Client: The target is an ABC transporter ATP-binding protein from Micrococcales.

Target sequence: MRIELRRVSQGRNGRALPETSLSYGSARATRVVAETEQRPTVLGLLASGRMRPGAGTVLIDGAPDARMLRRRVALVDAPGISEPEPNVSVAGMVAEELMFAGRPPTPFRARHWLDEHGFGDLASTPVGDIEPAARIRIVLECAALRPDVEGLVLVSPDRHGGDPHAWWRIVEDFAARDYAVLAIAGVPAHLVLGDAGAPDDDAASAPASDDAGTPPLRHRRSPNRRRTADRRAESDKTGGSS

Starting binder: MARFDFRPRSSRRQRRRLKRFLRLLKRFFPDYGPETFRFRLMREWIADFGEGPITFDEYIEFIRARLR

Modelled complex:
Amino acid sequence: MRIELRRVSQGRNGRALPETSLSYGSARATRVVAETEQRPTVLGLLASGRMRPGAGTVLIDGAPDARMLRRRVALVDAPGISEPEPNVSVAGMVAEELMFAGRPPTPFRARHWLDEHGFGDLASTPVGDIEPAARIRIVLECAALRPDVEGLVLVSPDRHGGDPHAWWRIVEDFAARDYAVLAIAGVPAHLVLGDAGAPDDDAASAPASDDAGTPPLRHRRSPNRRRTADRRAESDKTGGSS
Amino acid sequence: MARFDFRPRSSRRQRRRLKRFLRLLKRFFPDYGPETFRFRLMREWIADFGEGPITFDEYIEFIRARLR
Repeated sequence: MRIELRRVSQGRNGRALPETSLSYGSARATRVVAETEQRPTVLGLLASGRMRPGAGTVLIDGAPDARMLRRRVALVDAPGISEPEPNVSVAGMVAEELMFAGRPPTPFRARHWLDEHGFGDLASTPVGDIEPAARIRIVLECAALRPDVEGLVLVSPDRHGGDPHAWWRIVEDFAARDYAVLAIAGVPAHLVLGDAGAPDDDAASAPASDDAGTPPLRHRRSPNRRRTADRRAESDKTGGSS
Repeated sequence: MARFDFRPRSSRRQRRRLKRFLRLLKRFFPDYGPETFRFRLMREWIADFGEGPITFDEYIEFIRARLR
């Protein structure tokens, strides 16, 4: 599966999103820089077929099929749109995701699912209080509960704080599972992560001016870090708060 | 925000099942309120249960309504 944005813009004079061309596709972890309050979420809605573009075209496998996009691509953790409420327990959030996947939203099923994914300890914890990497893993795995989901658009994972490498490794793990993954993050996370996961080079141009003078990511492919980070047992913990 | 109300696109059977599951969710997870369900419903409304993509103006109206 390949998703392509061709000269997509939104709002008067591109104020909500400047003219943007990018692509993402199966088995790739793609990262794009978008700054300012609304631009990451507007880009996420457009890239997942959930917002009608002001100009330009969004394609899935060469077709302008927004319904297929919405069916196959999940919009994950978008602020004010698809993010979970901070005061809801992790088990409550998982139960809601089970309900939307057509499964009974019971405490047993939610806790069983959390235990299977190594997060059983978090079941009673409010979503707002869990470690950022654990949150991002859980919300991405919940999106994957729906069998039609083949793509994941992760919006502003850097807003939760923590080490950007932690959530980027999670994104890479989903790409290794054959998902099409697009992560939309700000300039600070881009500077830490470098050029890994640059958008596809068949795009007409990178996003024009939403990064306030920081160059957009290019099509250069490089490993983010060596995959030896799982040698340390404490790296699997959700951090100091639980 | 009537356009963001829950409206399953699927069969009458699937709609009834989802209403039943919502009652179970609220019974077992009492921290789950109407406003919580509303924002999760917007995600599903845009995904599978809505009539199509939202406009930018509809998105702005939704965001303004949240800031009240």

Consultant: All structures and binding effects here are computed predictions, not measurements.

Client: What about arginine in place of the binder's Glu44 and proline in place of Phe49? Glu44 rests against target Phe100, which Phe49 only grazes.

Consultant: This variant outperforms the start in silico and becomes the parent sequence. The binder shifts, with Pro49 meeting target Arg67 and its backbone hydrogen-bonding to Arg70. Arg44 has no stable partner, but removing a negative charge near target Glu96 and Glu97 may help. Neither change can be credited alone.

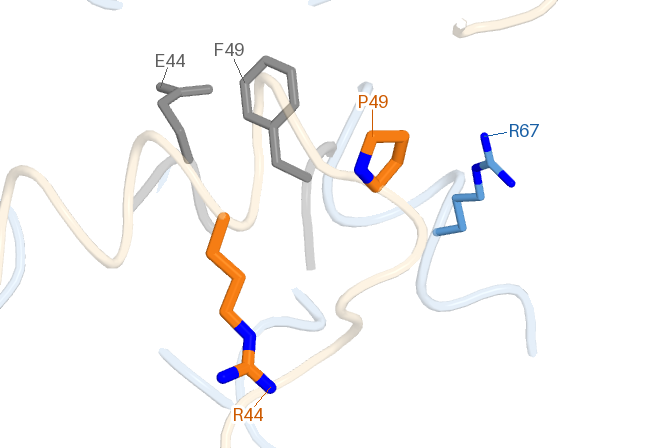
Pro49 and Arg44 near target Arg67, with the old binder overlaid on the new pose, old side chains gray, new ones orange and target residues blue. Dashes in these pictures mark polar contacts in a single prediction; the text follows the consensus of the predictions, so the two can differ.

Client: Next, phenylalanine in place of Leu18, glutamine of Leu22, histidine of Phe29 and tyrosine of Pro49? The leucines cover target Met99, Leu18 also reaching Phe100. Phe29 lies against Ala91, Gly92, Ala95, Thr106 and Pro107, and Pro49 meets Arg67 and Arg70.

Consultant: It underperforms badly in silico, so the parent stays. In a shifted pose, binder positions 18 and 22 disengage, His29 hydrogen-bonds to target Glu96, and Tyr49 moves to Phe100. Lost nonpolar packing is a plausible cause.

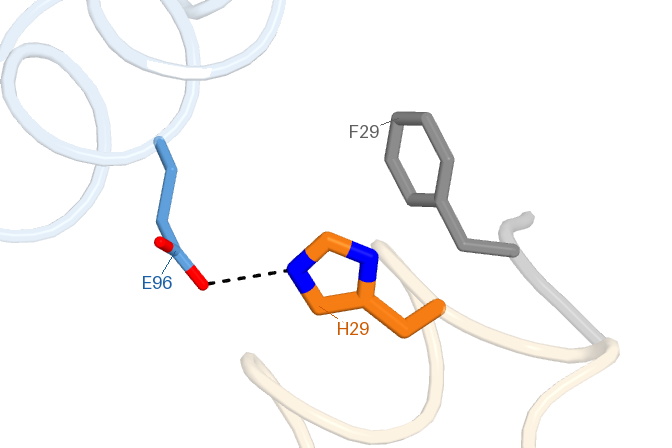
Histidine in place of Phe29 and target Glu96, with the old binder overlaid on the new pose.

Client: And lysine in place of Phe21, leucine of Phe28, serine of Asp48 and arginine of Gly52? Phe21 touches target Met99 and Gly102 through Pro105, and Phe28 touches Thr106 and Pro107. Asp48 has no regular partner, and Gly52 skims Arg70.

Consultant: The variant outperforms its parent in silico, and all four changes carry forward. Lys21 lies on target Met99 and Phe100, and Leu28 on Pro105, while Ser48 and Arg52 only brush Arg50 and Arg70. The first helix may sit better in the shifted pose, though no change is isolated.

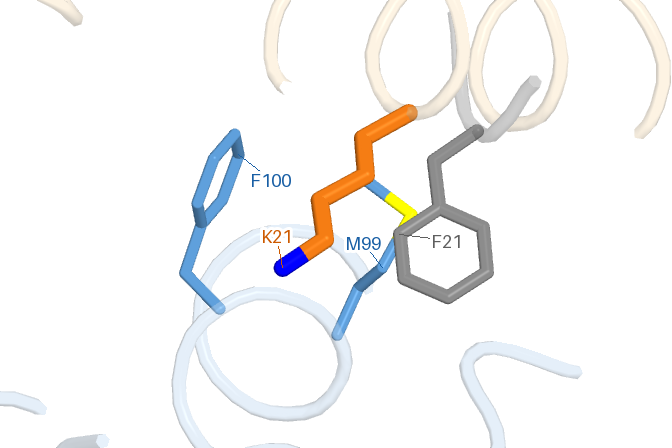
Lysine in place of Phe21 by target Met99 and Phe100, with the old binder overlaid on the new pose.

Client: What of tryptophan in place of Phe56, which sits in the third helix against target Gln10, Gly11, Ala16 and Met51?

Consultant: It ties in silico and is not kept. Trp56 has the same partners, suggesting that either aromatic ring serves.

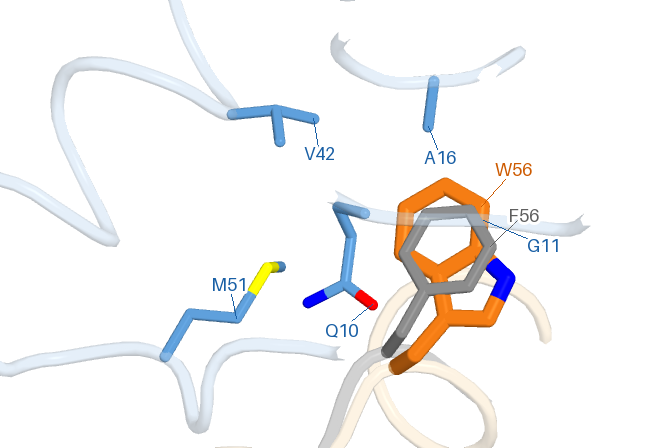
Tryptophan in place of Phe56 among target Gln10, Gly11, Ala16, Val42 and Met51.

Client: Suppose asparagine goes in place of Leu24, phenylalanine of both Arg52 and Tyr59, and tyrosine of Phe62? Leu24 touches target Met99, and Arg52 grazes Arg70. Tyr59 contacts Thr41, Val42, Leu45, Met51 and Ile81, the last shared with Phe62.

Consultant: The variant underperforms severely in silico and is dropped. No reliable binding arrangement emerges, so contacts cannot identify the cause.

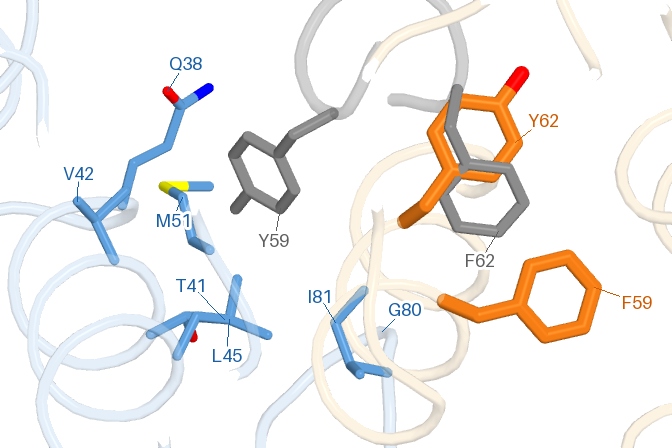
Phe59 and Tyr62, overlaid on the parent's pose, near target Gln38, Thr41, Val42, Leu45, Met51, Gly80 and Ile81.

Client: How about valine in place of Phe29 and tryptophan of Ile46? Phe29 covers target Ala91, Gly92, Ala95 and Pro107. Ile46 touches Ile81, and its backbone hydrogen-bonds to Arg50.

Consultant: This pair underperforms in silico and is set aside. Val29 reaches just target Val88 and Gly92, while Trp46 keeps Ile81 but loses the hydrogen bond. The pose shifts and the first helix leaves Phe100. Either change could be responsible.

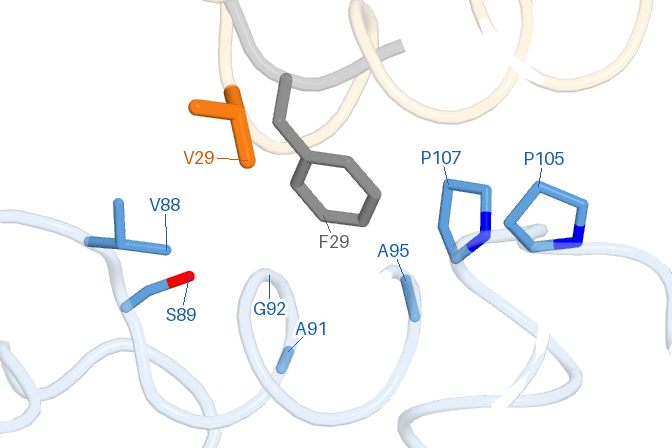
Valine in place of Phe29 near target Val88, Gly92, Ala95 and Pro107.

Client: And isoleucine alone in place of Phe29, on that same patch?

Consultant: In silico it matches the parent, which stays. Ile29 touches only target Gly92, so the ring's wider coverage appears dispensable.

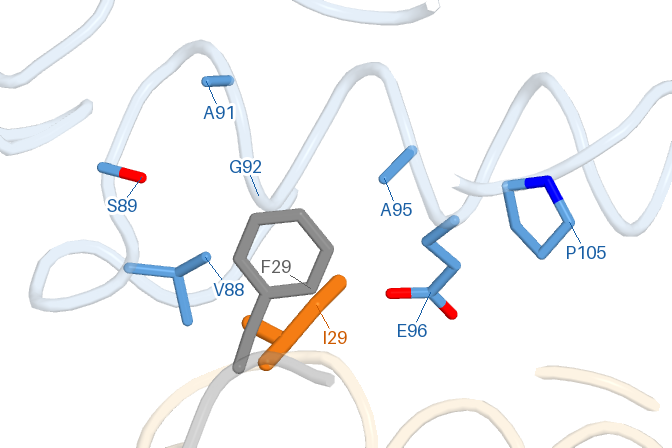
Isoleucine in place of Phe29 near target Val88, Gly92 and Ala95.

Client: What if isoleucine in place of Phe29 comes with tryptophan in place of Leu28, which rests on target Pro105?

Consultant: The result is level in silico, and neither is adopted. Trp28 reaches target Thr106 and Pro107, and Ile29 again meets Gly92. This edge seems to tolerate bulk without rewarding it.

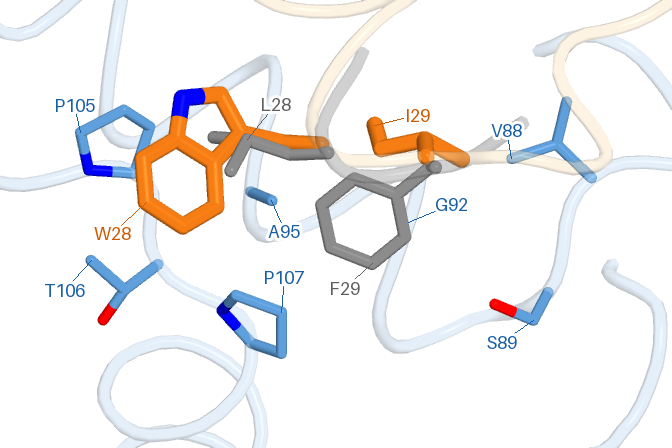
Ile29 and Trp28 near target Gly92, Pro105, Thr106 and Pro107.

Client: Consider arginine in place of both Lys21 and Leu22, serine of Gly33 and lysine of Glu35. Lys21 and Leu22 touch target Phe100, Lys21 also Met99. Gly33 skims Glu85 and Val88, and Glu35 sits against the like-charged Glu85.

Consultant: It performs about equally in silico, leaving the parent unchanged. Arg21 keeps target Phe100, while the other three make no lasting contact. Relief of charge repulsion might offset lost packing.

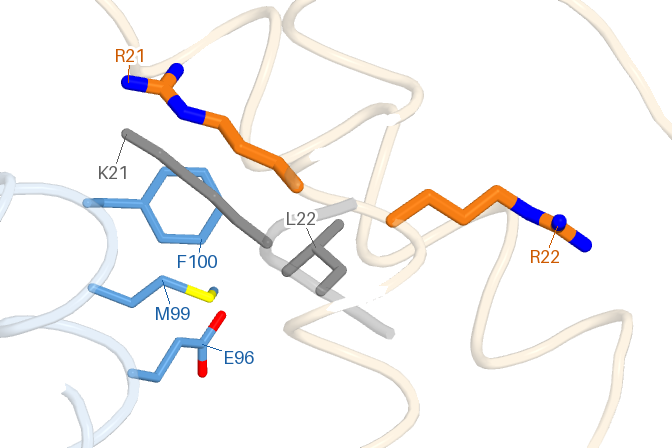
Arg21 and Arg22 near target Glu96, Met99 and Phe100.

Client: What about methionine in place of Leu28, tryptophan of Arg43, valine of Ala47 and methionine of Arg66? Leu28 touches target Pro105. Arg43 forms a salt bridge with Glu85 and hydrogen-bonds to the backbone of Ile81 and Glu83. Arg66 bonds to Gly80's backbone, and Ala47's backbone to Arg50.

Consultant: The combination underperforms in silico and is discarded. Met28 moves to target Ala95 and Met99, and Val47 keeps its bond and adds Ser82. Trp43 and Met66 merely lean on the loop from Gly80 to Ser82. Losing the arginines' polar bonds is a likely cost.

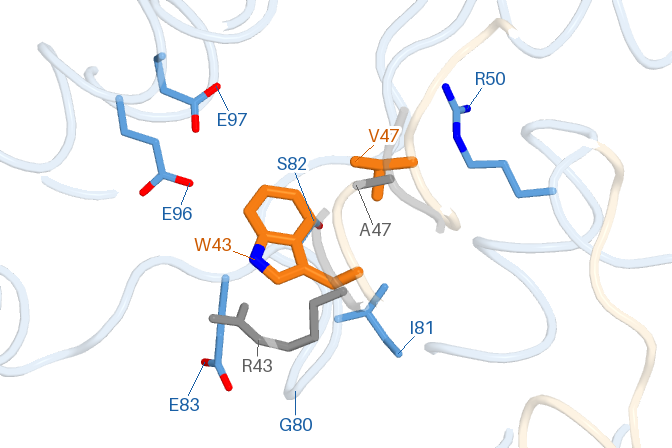
Trp43 and Val47 near target Arg50 and Gly80 through Glu83.

Client: And tryptophan in place of Tyr32, a loop residue that touches target Val88 and hydrogen-bonds to Glu96?

Consultant: That outperforms the parent in silico and replaces it. Yet Trp32 loses the hydrogen bond and only grazes target Glu85 and Val88. Elsewhere, binder Ala47 gains Ser82, but the contacts do not really explain the improvement.

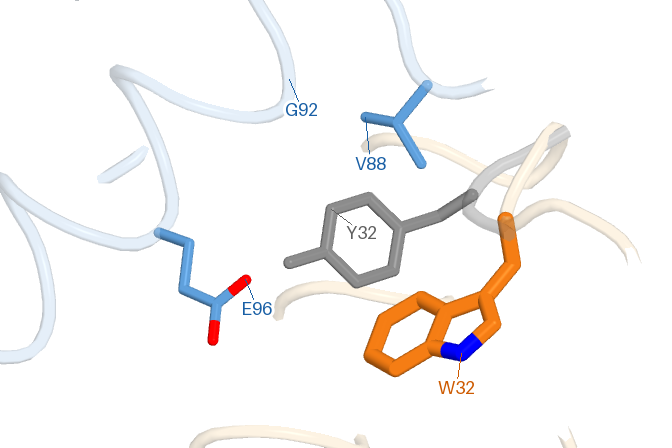
Tryptophan in place of Tyr32 near target Val88, Gly92 and Glu96.

Client: How does tyrosine fare in place of Phe62, which lies against target Ile81?

Consultant: It draws level in silico and is not retained. Tyr62 keeps Ile81 and hydrogen-bonds to target Gly80's backbone, but binder Arg43 loses its bond to Ile81, perhaps an even trade.

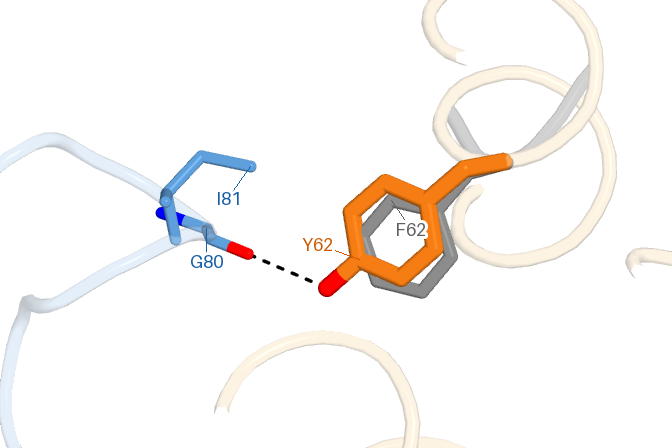
Tyrosine in place of Phe62 beside target Gly80 and Ile81.

Client: On this parent, what about tryptophan in place of Phe56, still against target Gln10, Gly11, Ala16 and Met51?

Consultant: Another tie in silico, so Phe56 stays. Those partners persist, but binder Tyr59 loses target Thr41, as it did before, and Ser48 loses its bond to Arg50. The larger ring apparently offers no net benefit.

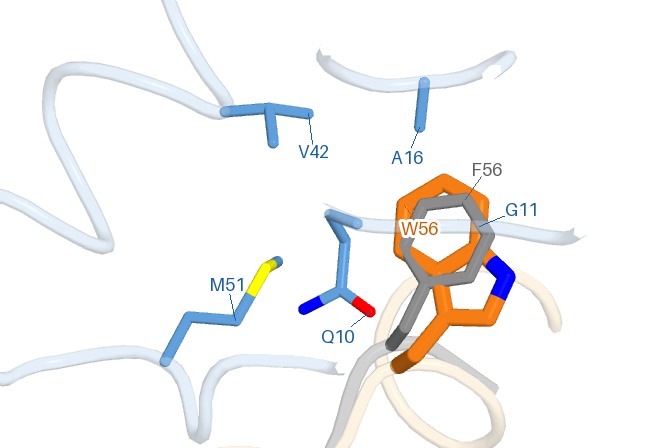
Tryptophan in place of Phe56 with target Gln10, Gly11, Ala16, Val42 and Met51.

Client: And glycine in place of Asp31, which just brushes target Val88?

Consultant: It underperforms in silico, so Asp31 remains. Gly31 lightly touches target Asn87 and Val88, which explains little. Glycine may make the binder's loop too flexible.

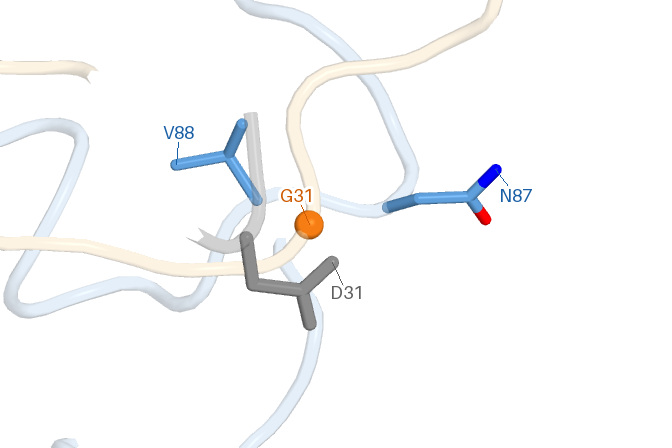
Glycine in place of Asp31 near target Asn87 and Val88.

Client: What about phenylalanine in place of Leu28, isoleucine of Asp31, histidine of Arg44 and glutamine of Glu51? Leu28 touches target Pro105, and Asp31 grazes Val88. Arg44 now forms salt bridges with Glu96 and Glu97 and touches Phe100, while Glu51's backbone bonds to Arg70.

Consultant: This underperforms by a wide margin in silico. Phe28 reaches target Thr106 and Pro107, Ile31 disengages, and His44 keeps only Phe100. Binder Gly50 and Gln51 no longer bond to Arg70. The lost salt bridges and backbone bonds probably matter, though replacing Asp31 may also contribute.

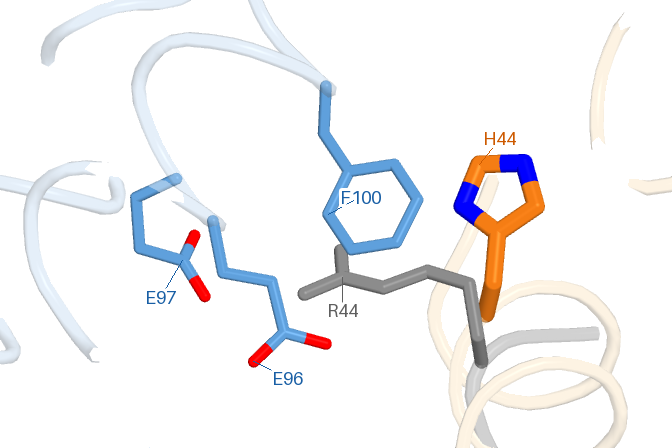
Histidine in place of Arg44 near target Glu96, Glu97 and Phe100.

Client: Which design is best overall?

Consultant: The parent carrying Lys21, Leu28, Trp32, Arg44, Ser48, Pro49 and Arg52. It far outperforms the start in silico, with a confidently predicted interface.

Its sequence: MARFDFRPRSSRRQRRRLKRKLRLLKRLFPDWGPETFRFRLMRRWIASPGERPITFDEYIEFIRARLR

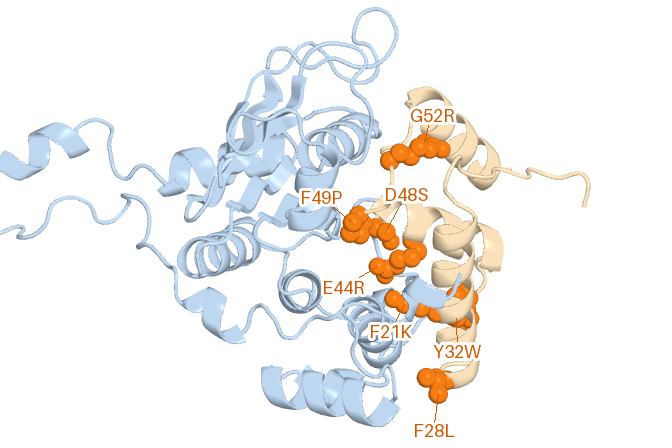
The final complex, with the target pale blue, the binder pale orange and side chains differing from the start as orange spheres.

Client: What does this target want from a binder?

Consultant: The predictions favor nonpolar packing from binder Leu18, Leu22, Leu25 and Lys21's long side chain over target Ala95, Met99 and Phe100, with phenylalanine or isoleucine at 29. They favor aromatics at 56, 59 and 62 against the surface around target Met51 and Ile81, and tryptophan over tyrosine at 32.

Binder arginines at 40 and 44 suit target Glu96 and Glu97, while Arg43 bonds to the backbone of Ile81 and Glu83. The binder's stretch from 47 to 54, including Pro49, offers backbone hydrogen bonds to target Arg50, Arg52 and Arg70.

The predictions argue against glycine at 31 and, less certainly because those changes came in groups, against replacing Arg43 or Arg44 or disrupting several nonpolar contacts together. Extra bulk at 28 or 56 brings no predicted gain.